# Antibody variants against a Bacillus subtilis PTS EIIA domain

The target was the PTS EIIA type-1 domain of the Bacillus subtilis PTS system beta-glucoside-specific EIIBCA component.

Target sequence: DGVFSAGVMGKGFAIEPEEGEVVSPVRGSVTTIFKTKHAIGITSDQGAEILIHIGLDTVKLEGQWFTAHIKEGDKVAPGDPLVSFDLEQIKAAGYDVITPVIVTN

Starting antibody Fv, with heavy (HC) and light (LC) chains each numbered sequentially: VH: EVQLVQSGAEVKKPGSSVKVSCKASGGRFRTSTFSWVRQAPGQGLEWMGGIFVAFGEANYAQKFQGRVTITADESTSTAYMELSSLRSEDTAVYYCARQLIRMSPGDIVEVSWGQGTLVTVSS VL: NFMLTQPHSVSESPGKTVTISCTRSSGNIGDNYVYWYQQRPGSAPTTVIYRNNQRASGVPDRFSGSIDSSSNSASLTISGLKTEDEADYYCQSSSSDSGRPVFGGGTKLTVL

All structures and binding effects described here were predicted by computation, and none was measured.

## 1. HC Arg102, HC Ser104 and LC Asp97

Proline in place of HC Arg102, arginine in place of HC Ser104 and glycine in place of LC Asp97 were together predicted to stabilize the complex. In CDR-H3, Pro102 kept the backbone hydrogen bonds to target Thr31 and Thr32, while Arg104 replaced HC Arg28 as the salt-bridge partner of target Glu49. LC position 97 remained peripheral. No single swap could be credited, and the variant became the parent sequence.

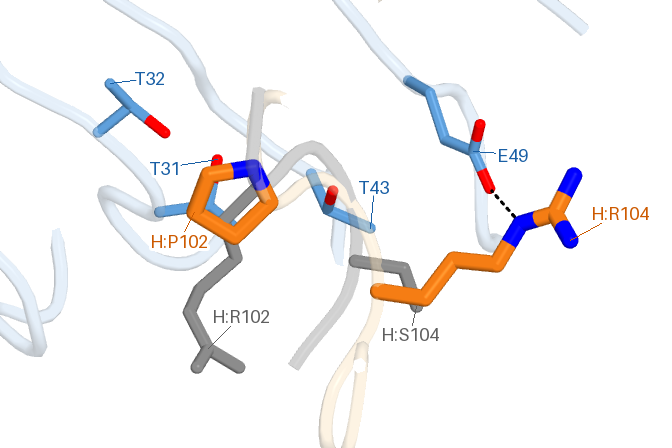
HC Arg102 to proline and Ser104 to arginine near target Thr31, Thr32 and Glu49, with old side chains gray, new ones orange and target residues blue. Only one of the repeated predictions is pictured each time, with dashes for its possible hydrogen bonds; the text goes by what most predictions agree on, which may be fewer bonds.

## 2. HC Phe52 and LC Ser96

Leucine in place of HC Phe52, with aspartate in place of LC Ser96, left predicted stability about the same. The smaller CDR-H2 side chain still lay against target Phe34 but no longer reached Leu51, and LC Asp96 found no consistent partner. New contacts from HC Phe55 and Gly56 to the target's N-terminal residues may have compensated. Neither swap was kept.

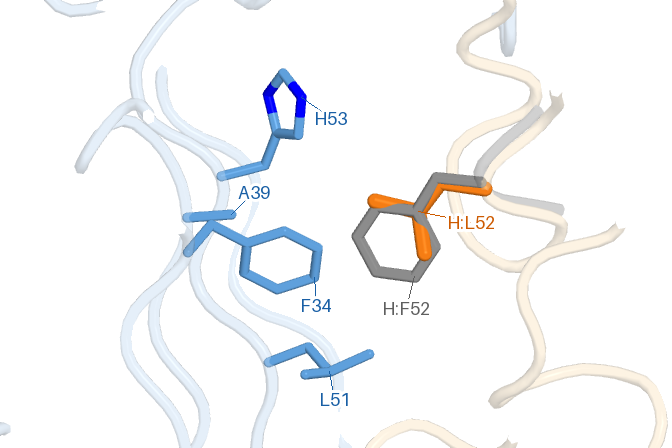
HC Phe52 to leucine near target Phe34, Leu51 and His53.

## 3. HC Arg30, LC Ser96 and LC Ser98

This variant carried isoleucine in place of HC Arg30, glutamate in place of LC Ser96 and glycine in place of LC Ser98, with little predicted effect. HC position 30 lost its hydrogen bond to the target Met9 backbone, and all three new residues only grazed the target. The antibody shifted, with HC Glu57 trading a hydrogen bond to target His38 for one to the Asp57 backbone. The parent sequence was retained.

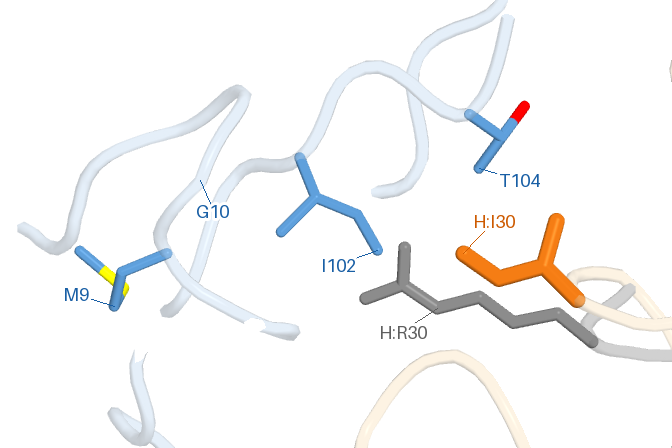
HC Arg30 to isoleucine near target Met9 and Thr104.

## 4. LC Gly99

Tyrosine in place of LC Gly99 was predicted to destabilize the complex and was dropped. Where glycine had only brushed target Lys35, the CDR-L3 tyrosine lay against Phe34, Lys35 and Thr36. However, HC Phe52 lost contact with target Leu51, and HC Phe55 with Pro100, suggesting that the added bulk disturbed hydrophobic packing elsewhere.

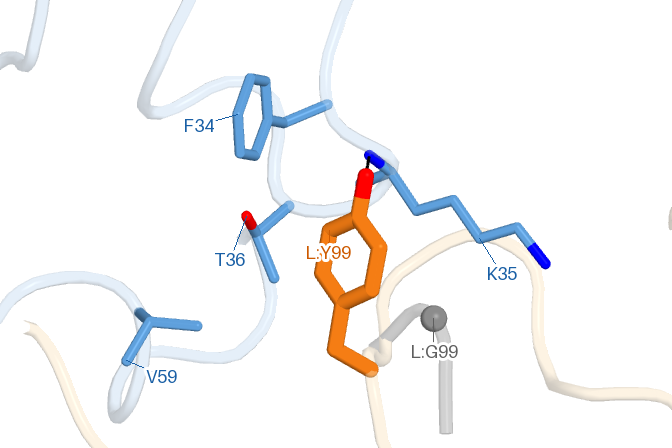
LC Gly99 to tyrosine near target Phe34, Lys35 and Thr36.

## 5. HC Met103

Glycine in place of HC Met103 was predicted to destabilize the complex severely. This CDR-H3 methionine had rested on target strand residues Gly41, Glu49, Ile50 and Leu51, with a backbone hydrogen bond to Thr43. Without it the antibody could not be placed reliably, so the long nonpolar side chain probably served as an anchor. Methionine stayed.

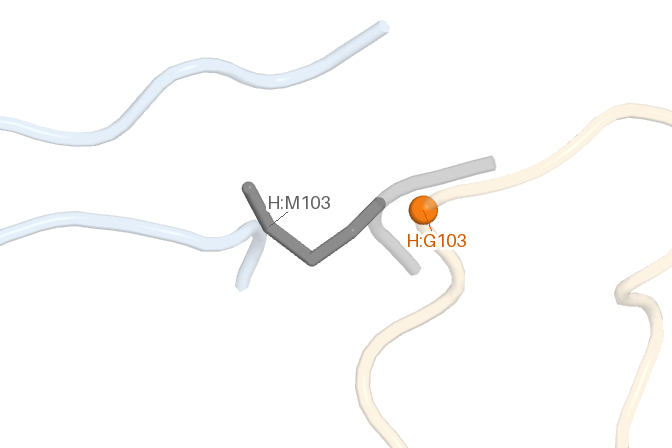
HC Met103 to glycine, with the old binder superimposed on the new pose.

## 6. HC Arg30

On its own, isoleucine in place of HC Arg30 was predicted to be roughly neutral. The CDR-H1 hydrogen bond to the target Met9 backbone disappeared, while HC Arg28 regained its salt bridge with target Glu49. The lost bond therefore seemed dispensable or easily offset. The parent sequence did not change.

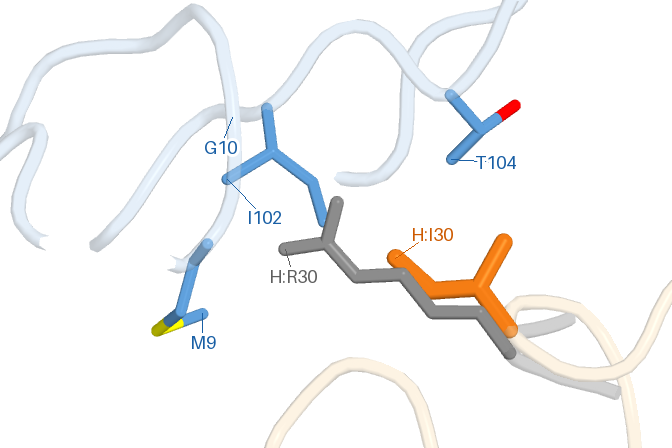
HC Arg30 to isoleucine near target Met9, Gly10, Ile102 and Thr104.

## 7. LC Ser98

Glycine in place of LC Ser98 was predicted to stabilize the complex. Serine had leaned against target Glu62, whereas glycine hydrogen-bonded to it through the backbone. LC Ser95 also gained a bond to Glu62, and LC Gly97 one to the target Thr36 backbone, although LC Asn32 lost its bond to Lys35. Glycine's conformational freedom plausibly let CDR-L3 settle around the carboxylate. This variant became the parent sequence.

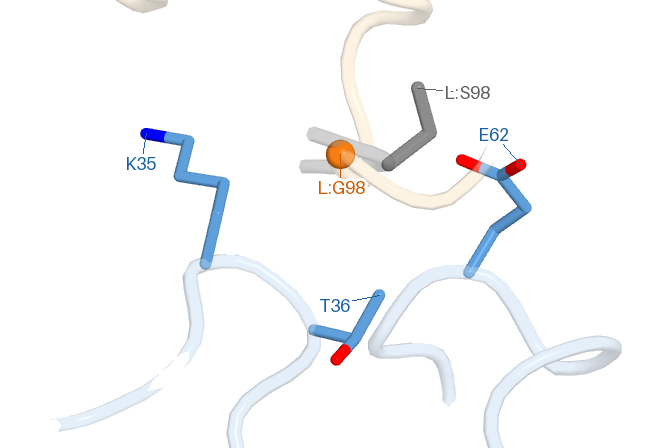
LC Ser98 to glycine near target Lys35, Thr36 and Glu62.

## 8. HC Arg30 and HC Phe55

With methionine in place of HC Arg30 and valine in place of HC Phe55, predicted stability hardly moved. Valine kept contact with target His53 but gave up the ring's packing against Leu51, Pro100 and Ile102. Its new contacts with target Phe4 and Ser5, and methionine's packing against Met9, may have balanced the loss. Both swaps were set aside.

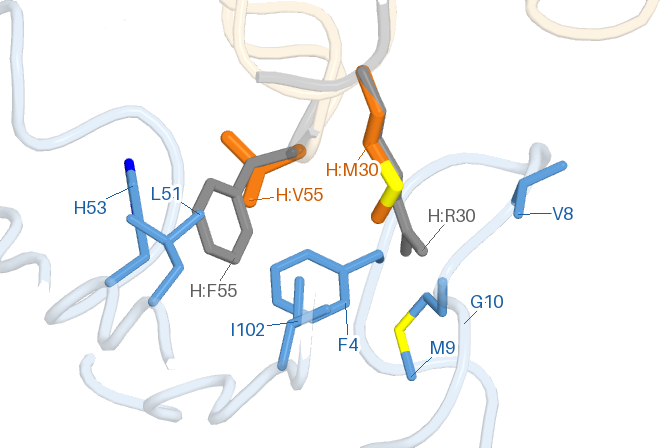
HC Phe55 to valine and Arg30 to methionine near target Phe4, Met9, Leu51 and His53.

## 9. LC Ser95, LC Gly97 and LC Arg100

Arginine in place of LC Ser95, glutamate in place of LC Gly97 and lysine in place of LC Arg100 were predicted to destabilize the complex greatly. Lysine preserved the salt bridge with target Glu62, but LC positions 95 and 97 lost their hydrogen bonds to it, and the backbone bond to target Thr36 also vanished. Disruption of this network was a likely cause, though no swap was tested alone. None was carried forward.

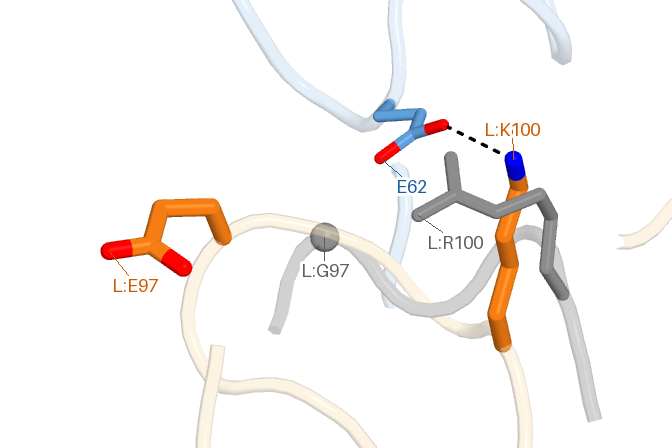
LC Gly97 to glutamate and Arg100 to lysine near target Glu62.

## 10. HC Met103 and LC Gly99

Combining leucine in place of HC Met103 with serine in place of LC Gly99 was predicted to destabilize the complex. Branched leucine kept most of methionine's contacts but missed target Ile50. Serine added a side-chain hydrogen bond to target Glu62, while LC Arg100 lost its salt bridge there. Either swap could have been responsible, and both were dropped.

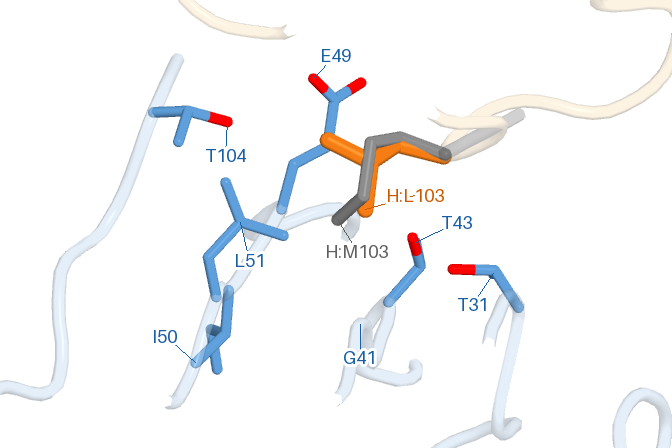
HC Met103 to leucine near target Gly41, Glu49, Ile50 and Leu51.

## 11. HC Arg30 and HC Ala58

Isoleucine in place of HC Arg30, paired with threonine in place of HC Ala58, was predicted to stabilize the complex. Isoleucine again gave up the bond to target Met9, and threonine in CDR-H2 kept alanine's backbone hydrogen bond to target Lys60, so the contacts did not explain the gain. Isoleucine's neutrality in an earlier parent sequence hinted that threonine, or the pairing, mattered. Both swaps entered the parent sequence.

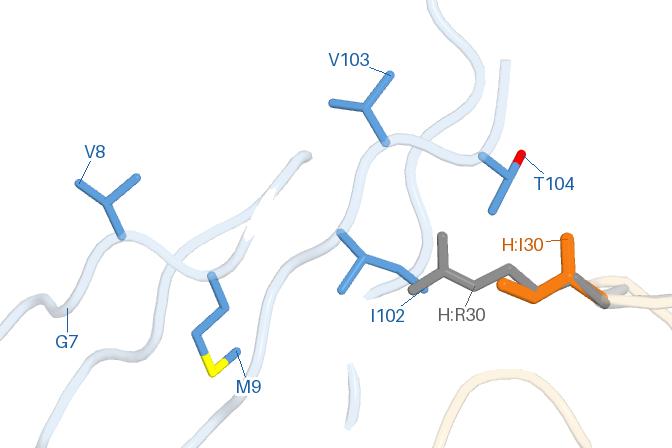
HC Arg30 to isoleucine near target Val8, Met9 and Thr104.

## 12. HC Arg104

Restoring serine in place of HC Arg104 made no clear difference to predicted stability. A hydrogen bond to target Glu49 replaced arginine's salt bridge and packing, and HC Arg28 gained hydrogen bonds to target Thr104. A positive charge thus appeared unnecessary here, although the parent sequence kept arginine.

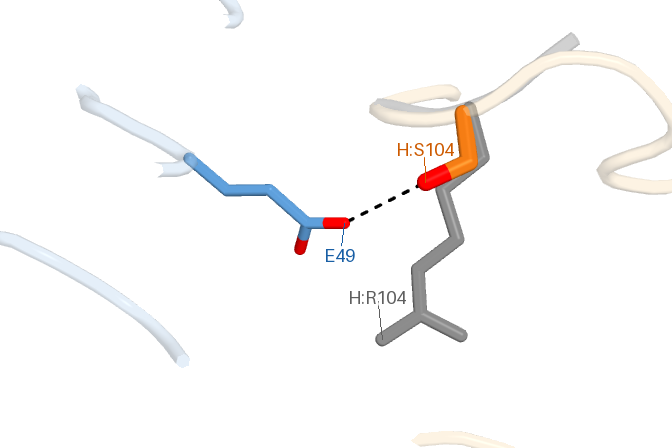
HC Arg104 to serine near target Glu49.

## 13. HC Ile101

Phenylalanine in place of HC Ile101 was predicted to destabilize the complex sharply. The ring retained the CDR-H3 contacts with target Thr32 and Phe34 and extended to Ile40, Gly41 and Leu51. HC Phe52 meanwhile lost its packing against target Leu51 and His53, suggesting that the two rings competed for the same surface. Isoleucine was retained.

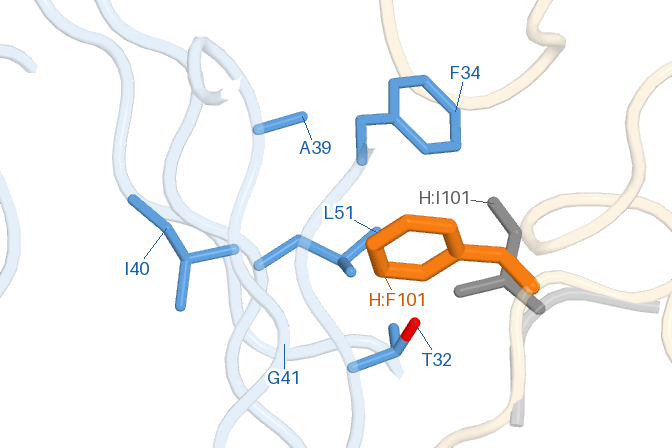
HC Ile101 to phenylalanine near target Thr32, Phe34, Ile40 and Leu51.

## 14. HC Glu57

Threonine in place of HC Glu57 was predicted to destabilize the complex by a wide margin. The CDR-H2 glutamate had hydrogen-bonded to target His38 and His53 and to the backbone of Thr58 and Val59. Of these, the shorter threonine reached only His53. The carboxylate's reach and hydrogen bonding apparently outweighed any repulsion from nearby target Asp57, and glutamate stayed.

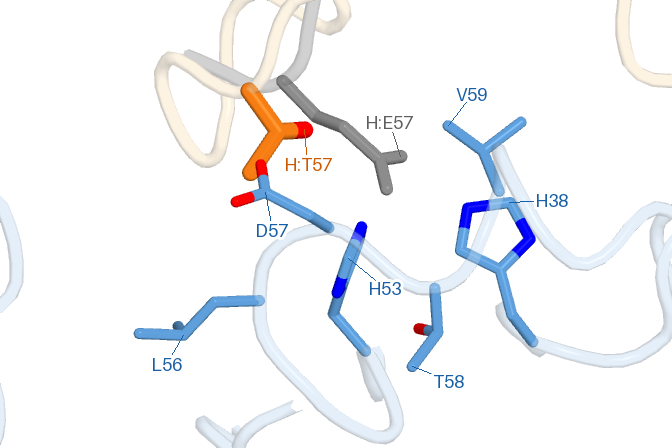
HC Glu57 to threonine near target His38, His53, Thr58 and Val59.

## Final design and predicted preferences

Variant 11 ranked best overall, with a complex predicted to be far more stable than the starting one. It carried HC Ile30, Thr58, Pro102 and Arg104, together with LC Gly97 and Gly98.

Final sequence: VH: EVQLVQSGAEVKKPGSSVKVSCKASGGRFITSTFSWVRQAPGQGLEWMGGIFVAFGETNYAQKFQGRVTITADESTSTAYMELSSLRSEDTAVYYCARQLIPMRPGDIVEVSWGQGTLVTVSS VL: NFMLTQPHSVSESPGKTVTISCTRSSGNIGDNYVYWYQQRPGSAPTTVIYRNNQRASGVPDRFSGSIDSSSNSASLTISGLKTEDEADYYCQSSSSGGGRPVFGGGTKLTVL

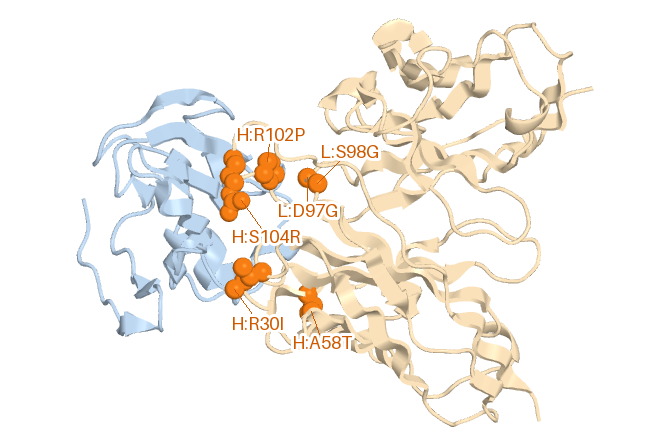
The final complex, with the target pale blue, the binder pale orange and side chains that differ from the start as orange spheres.

The predictions favored closely fitted hydrophobic side chains on the target's strands and neighboring Phe34, especially methionine at HC 103 and isoleucine at HC 101. HC Phe52 and Phe55 extended this surface, although smaller nonpolar residues were tolerated in combined variants. Among polar contacts, the predictions favored glutamate at HC 57, facing target His38 and His53, and a glycine-rich CDR-L3 that offered its backbone to target Glu62, flanked by LC Ser95 and Arg100. HC positions 30 and 104 were more permissive.

The predictions argued against removing the HC Met103 side chain, shortening HC Glu57, disrupting the network around target Glu62, or placing aromatic rings at HC 101 or LC 99, where new contacts appeared to come at the expense of existing packing.